Refining a minibinder against a Bacteroidota CoA-binding protein

The target is a CoA-binding protein from Bacteroidota, and the sequence used here may be a single domain of it.

Target sequence: MVDYKTLVIGASVNPDRYSHKVVLKLLDSGIKVIPMGINQGNIADLVIVRPFEKQKDIHTVSIYIKPEIQKEYYKYIINLQPKRVLFNPGTENPIFSQILQKHNIYWENSCSLVLLSTNQYQS

The binder is an 89-residue minibinder with this starting sequence: MKKLLDVKMTIEEDFIAVQAILEKNGKEELLTIAYLPIPEKNENGNPLYHIAIVRINSEGKVPSHFEPEKVTLEQIIEKSKELIKKYQQ

In silico complex, binder last:
Amino acid sequence: MVDYKTLVIGASVNPDRYSHKVVLKLLDSGIKVIPMGINQGNIADLVIVRPFEKQKDIHTVSIYIKPEIQKEYYKYIINLQPKRVLFNPGTENPIFSQILQKHNIYWENSCSLVLLSTNQYQS
Amino acid sequence: MKKLLDVKMTIEEDFIAVQAILEKNGKEELLTIAYLPIPEKNENGNPLYHIAIVRINSEGKVPSHFEPEKVTLEQIIEKSKELIKKYQQ
Repeated sequence: MVDYKTLVIGASVNPDRYSHKVVLKLLDSGIKVIPMGINQGNIADLVIVRPFEKQKDIHTVSIYIKPEIQKEYYKYIINLQPKRVLFNPGTENPIFSQILQKHNIYWENSCSLVLLSTNQYQS
Repeated sequence: MKKLLDVKMTIEEDFIAVQAILEKNGKEELLTIAYLPIPEKNENGNPLYHIAIVRINSEGKVPSHFEPEKVTLEQIIEKSKELIKKYQQ
């Protein structure tokens, strides 16, 4: 059984944001989730961790930050060695995708909320 | 050419999904076409939808991608027919 523990980068306390909705959907799906972002606060019972806090055993990184901000996370994400990195709509980054490919980290442009809502996240 | 076994459309809170089951030689593939509303509107003021493709076949999930074009709500049925035929090849 594969553990799909997910780091959501760009998590928000604002419930209208997709990054907030995806954290809730991950919880409802029984998937371990670490919300990470610059905004202090909680999503349900989860405290949003500060950027670049040390994490382990991350299977999936789900990106909700713009490409220009992603530059600060390149080394951090590569060092996590996730099984996959998902670029949600508006976060597509061909430069980072090529870096991930060079480090043998699977990536795709996909909407994590769609994958979760259609039972295709754990495939 | 794959056979189309079933098609359903689901209206979710944040997107519209068209899902097709395709079959060839006893092996099934699930094609999901997701239409995601975006803030952009076309020249007539109609809301636009981004298109995400998710595929799962007998060997597992195929890499997902976004289609380059964006469509309006009334174009979803025709676009879905076009995409289903594309993946039947």

The site on the target has a helical part, comprising Y18 and K21 along with L113, V114, L115, S117 and T118. It continues across strand residues E108 to S110 and loop residues including N88, P89, E92, C111 and Q120. At the start, the binder's strands set F15, A34 and L36 against target V114, while its loops bring D14 to target K21, K61 and S64 to target E108, and F66 to target P89. All structures and outcomes described here are computed, not measured.

Round 1. The mutation A to N at position 52 is predicted to bind better than the starting design. Alanine, on the binder's fourth strand, makes no lasting contact with the target, whereas asparagine forms a hydrogen bond to the backbone of target C111. The gain probably comes from an amide reaching a polar group that a methyl cannot engage. This variant becomes the current lead.

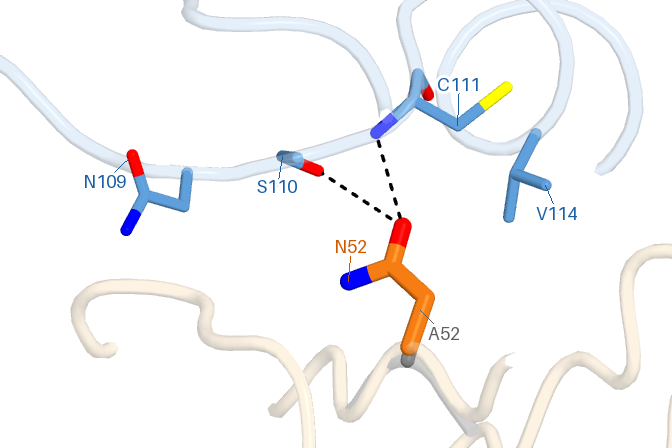
A to N at position 52, with the old side chain in gray, the new one in orange, and target N109, S110, C111 and V114 in blue. Here and below, any dashes link polar atoms that lie close in one sampled model; the discussion ignores those that don't recur across predictions.

Round 2. Changing F to L at position 66 is predicted to be very damaging. In the current lead, this loop phenylalanine rests against target N88, P89, E92, N109 and S110. With leucine, the binder cannot be placed reliably on the target. Leucine is also hydrophobic, so the broad, flat shape of the ring seems to matter here. F66 stays.

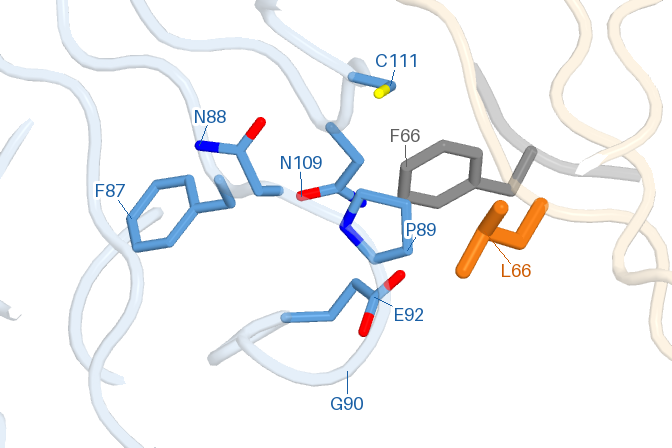
F to L at position 66, shown with target residues including N88, P89, E92 and N109.

Round 3. The mutation D to Y at position 14 is predicted to be tolerated, with little change either way. Both residues lie against target Y18, K21 and L113 from a binder loop, but tyrosine gives up the salt bridge to K21 and the backbone hydrogen bond to Y18. Its larger surface may compensate for those losses. The current lead keeps D14.

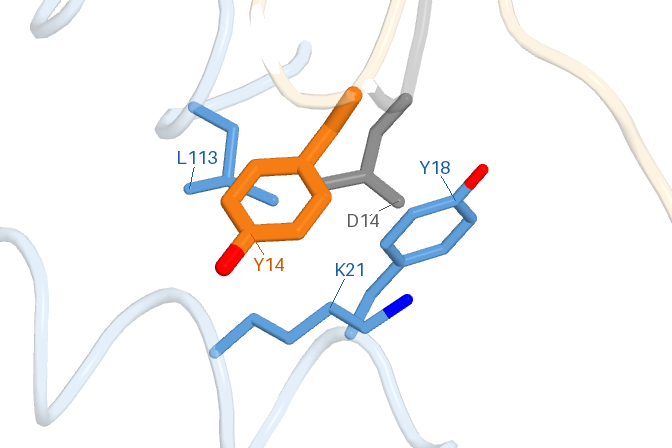
D to Y at position 14, beside target Y18, K21 and L113.

Round 4. With F to T at position 66, the design is predicted to bind far worse. As with leucine, no dependable model of the complex emerges. Threonine is short and branched, and presumably cannot cover the surface that phenylalanine spans between target P89 and N109. The mutation is dropped.

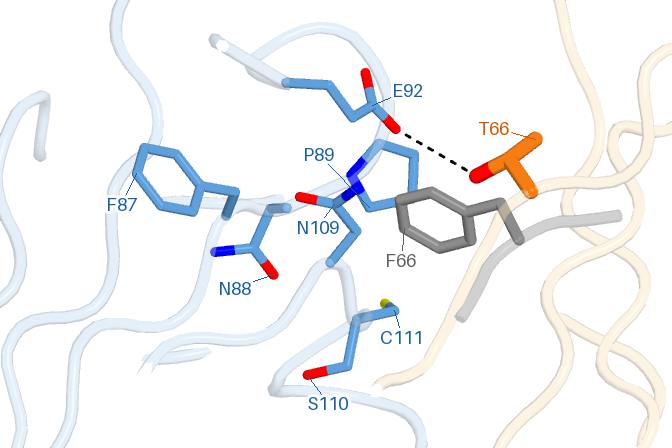
F to T at position 66, with target residues including P89, E92, N109 and S110.

Round 5. Mutating F to S at position 15 is predicted to do severe damage. From the binder's second strand, phenylalanine lies across target V114, S117 and T118, while serine holds no consistent contact. Neighbouring binder residue D14 also loses its backbone hydrogen bond to target Y18 and its contact with target L113. The ring therefore appears both to cover the helix and to steady the adjacent loop, and it is retained.

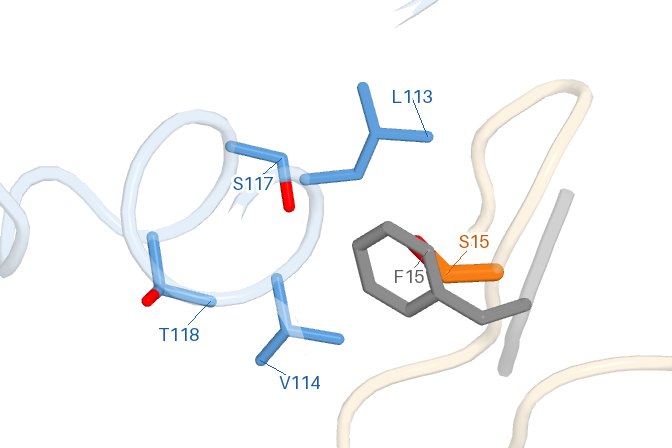
F to S at position 15, near target L113, V114, S117 and T118.

Round 6. Together, A to W at position 34 and F to N at position 66 are predicted to bind far worse, and neither is kept. In the current lead, A34 on the third strand meets target V114 and F66 covers the patch around target P89. The double mutant has no trustworthy bound arrangement. Tryptophan may crowd the interface, but losing F66 could be enough to explain the result, so the effect of W34 remains unknown.

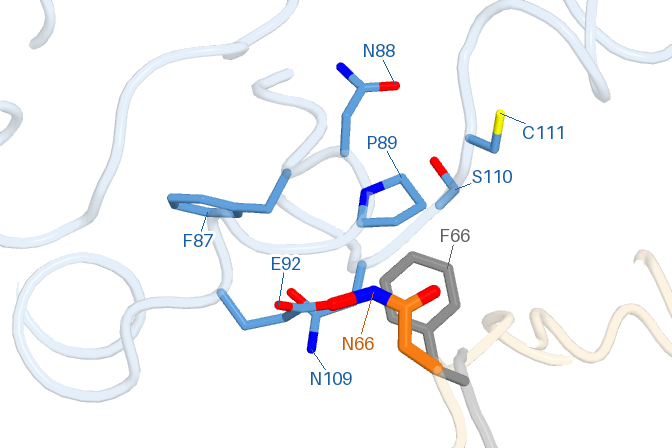
F to N at position 66, with target residues including N88, P89, E92 and N109.

Round 7. The mutation S to L at position 64 is predicted to be highly damaging. This loop serine forms hydrogen bonds to target E108 through both its backbone and its side chain. With leucine, the binder's position becomes uncertain, leaving no new contacts to interpret. One plausible cause is that a nonpolar side chain offers nothing to the nearby carboxylate and may shield it from water. S64 remains.

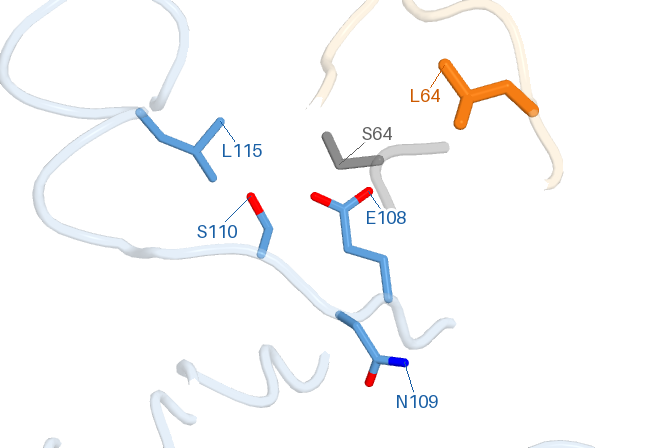
S to L at position 64, with the variant laid onto the earlier design's pose beside target E108, N109, S110 and L115.

Round 8. A design with L to E at position 36 is predicted to bind much worse. Leucine, on the third strand, touches target C111 and V114, and glutamate touches the same residues, so the contacts alone do not explain the loss. The likely cost is chemical, since a carboxylate pressed against these largely nonpolar side chains sheds water without gaining a charged partner. The current lead is unchanged.

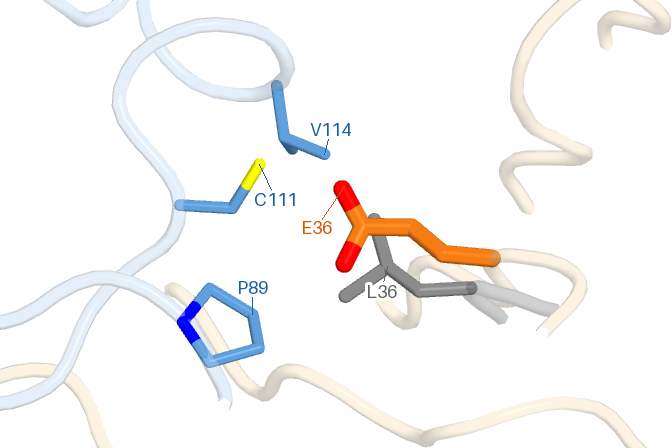
L to E at position 36, facing target P89, C111 and V114.

Round 9. Changing E to Y at position 12 is predicted to be strongly advantageous. Glutamate, on the binder's first strand, has no persistent partner on the target, but tyrosine settles against target S117 and T118. Binder F15 already touches both, so the new ring probably extends an existing patch of aromatic packing along the helix. The Y12 variant becomes the current lead.

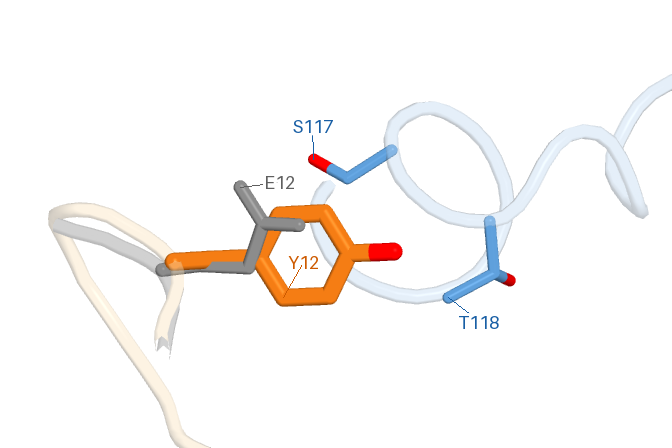
E to Y at position 12, next to target S117 and T118.

Round 10. With F to W at position 15, predicted binding is far worse. Tryptophan still meets target V114 and S117 but no longer T118. Binder Y12 gains a hydrogen bond to the backbone of target S117 yet also leaves T118, and binder D14 loses its packing and hydrogen bond with target Y18. The larger ring seems to displace its neighbours. Taken with the serine result, this suggests a space closely matched to phenylalanine, which stays.

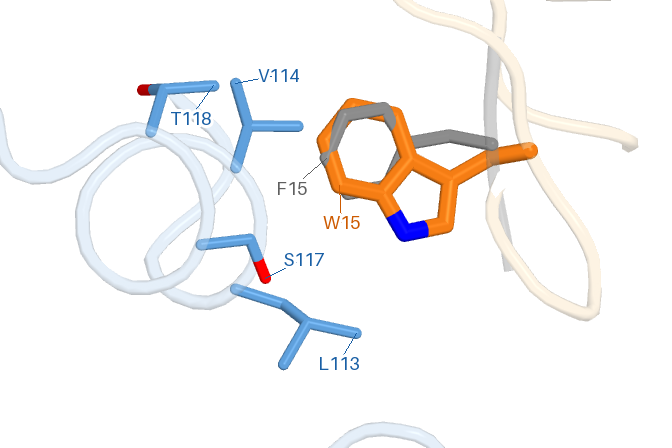
F to W at position 15, with target L113, V114, S117 and T118.

Round 11. The pair S to N at position 64 and F to E at position 66 is predicted to bind worse. The serine's hydrogen bonds to target E108 and the ring's packing give way to hydrogen bonds from both new residues to target N109. Elsewhere, binder H65 loses its backbone pairing with N109, and binder N52 exchanges a hydrogen bond to target S110 for contact with target C111. Binder P37 gains a backbone hydrogen bond to target Y18, while binder K61 approaches the similarly charged target R84. The new bonds may partly offset the missing ring, although the two mutations cannot be separated here. Neither is carried forward.

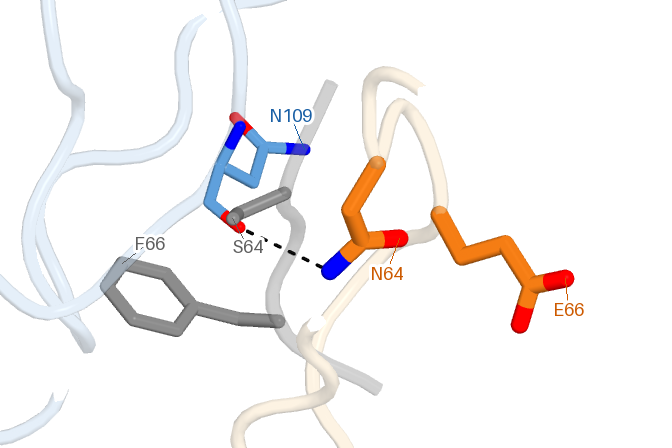
S to N at position 64 and F to E at position 66, with the old binder laid onto the new pose near target N109.

Round 12. Combining L to I at position 36 with I to Q at position 56 is predicted to be advantageous. I36 keeps leucine's contacts with target C111 and V114 and adds target Y18. On the fourth strand, Q56 forms a hydrogen bond to target Q120, which isoleucine only leaned against. Binder K61 also moves near target R84, a potentially repulsive pairing. The benefit could come from wider nonpolar packing, a better polar match or both, and the two mutations enter the current lead together.

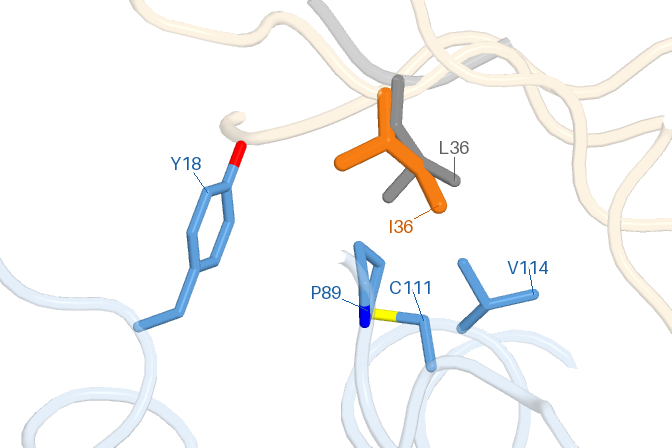
L to I at position 36, among target Y18, P89, C111 and V114.

Round 13. The mutation P to K at position 37 leaves predicted binding about the same. Proline, on the third strand, only grazes target Y18, while lysine forms a hydrogen bond to it through its backbone. Binder K61 moves away from target R84, but binder N52 loses its hydrogen bond to target S110. These shifts may cancel, and P37 is kept.

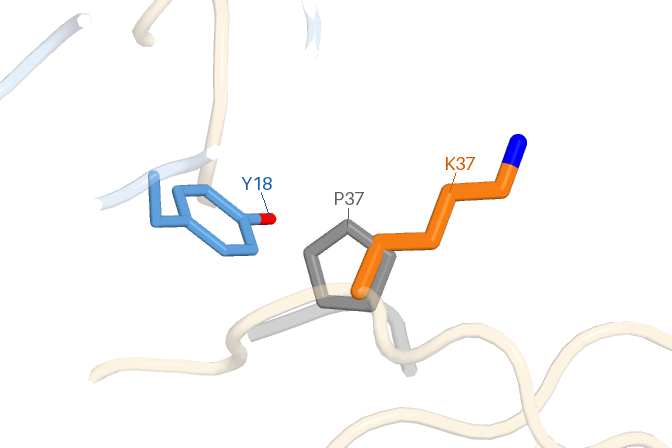
P to K at position 37, beside target Y18.

Round 14. Changing Q to E at position 75 is predicted to be tolerated, with no clear gain or loss. The position lies on the binder's first helix, and neither residue engages the target in a sustained way, which probably explains why the added charge matters little. The current lead retains Q75.

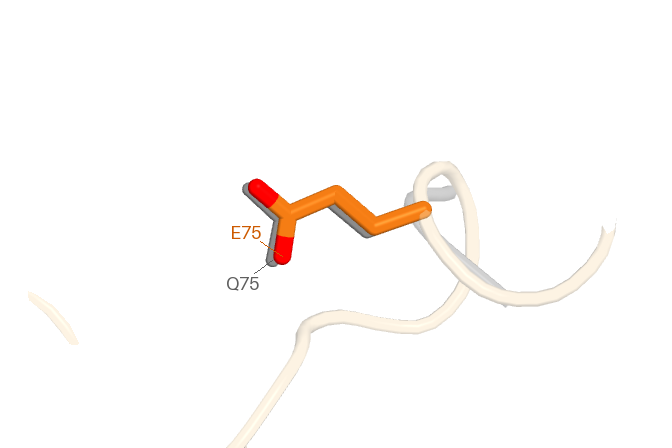
Q to E at position 75, with no target residue close enough to be drawn.

Round 15. With I to S at position 38, the design is predicted to bind better. Neither residue at this loop position makes regular contact with the target, so the contacts do not explain the improvement. An indirect effect on the loop's shape or its exposure to water is possible. S38 joins the current lead.

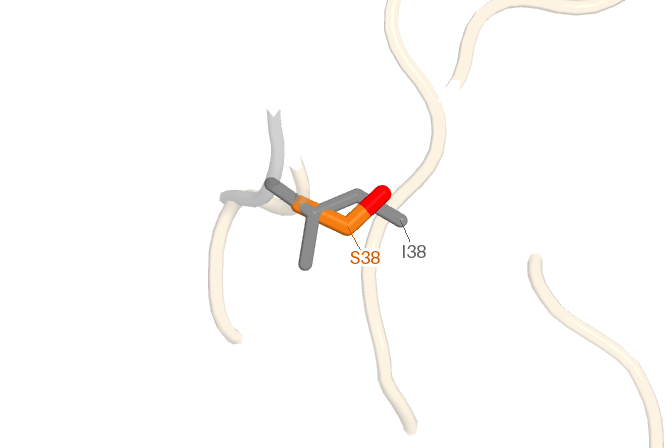
I to S at position 38, with no target residue near enough to appear.

Round 16. On its own, S to N at position 64 is predicted to bind about as well as the current lead. Asparagine keeps the backbone hydrogen bond to target E108 and adds a side-chain hydrogen bond and packing there, but binder K61 loses its salt bridge to E108 and its proximity to target R84. One partner for E108 seems to replace another. Because asparagine is similar in size to leucine, the predicted damage in round 7 probably reflects polarity more than bulk. The result also points toward position 66 as the source of the loss in round 11, although the background has since changed. S64 stays.

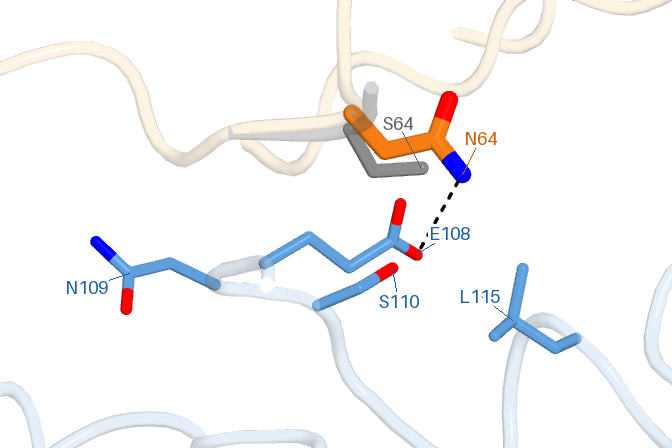
S to N at position 64, with target E108, N109, S110 and L115.

The best design overall is the lead from round 15, which is predicted to bind far better than the start and has a confidently modelled interface. It carries E to Y at position 12, L to I at position 36, I to S at position 38, A to N at position 52 and I to Q at position 56.

Final sequence: MKKLLDVKMTIYEDFIAVQAILEKNGKEELLTIAYIPSPEKNENGNPLYHINIVRQNSEGKVPSHFEPEKVTLEQIIEKSKELIKKYQQ

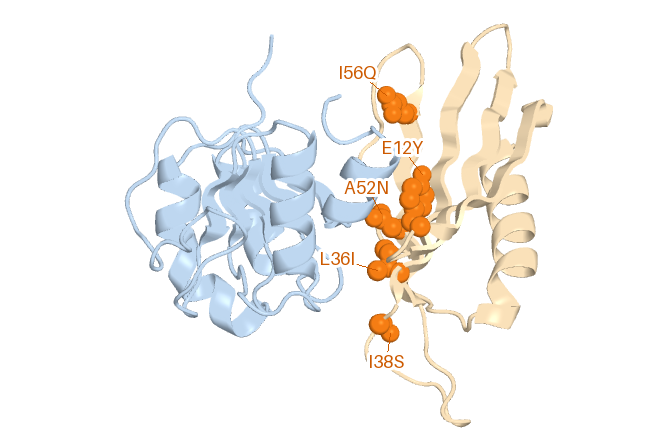
The whole final complex, with the target in pale blue, the binder in pale orange and the side chains that differ from the start as orange spheres.

Against this target, the predictions favor an interface carried by well-fitted aromatic rings. Binder F15 and Y12 cover the target helix around S117 and T118, and binder F66 covers the patch around target P89 and N109. Binder position 36 suits a branched hydrophobic residue facing target C111 and V114.

Around that packing, the predictions favor polar side chains: asparagine at binder position 52 for target S110 and the C111 backbone, and serine or asparagine at position 64 for target E108. Glutamine at position 56 pairs with target Q120, though its support comes only in combination with I36. Serine is favored at position 38 for reasons that remain unclear, while positions 14, 37 and 75 each accept the one alternative tried. The changes to avoid, according to the models, are removing the ring at position 66, shrinking or enlarging the residue at position 15, placing a negative charge at position 36 and putting a nonpolar side chain such as leucine at position 64.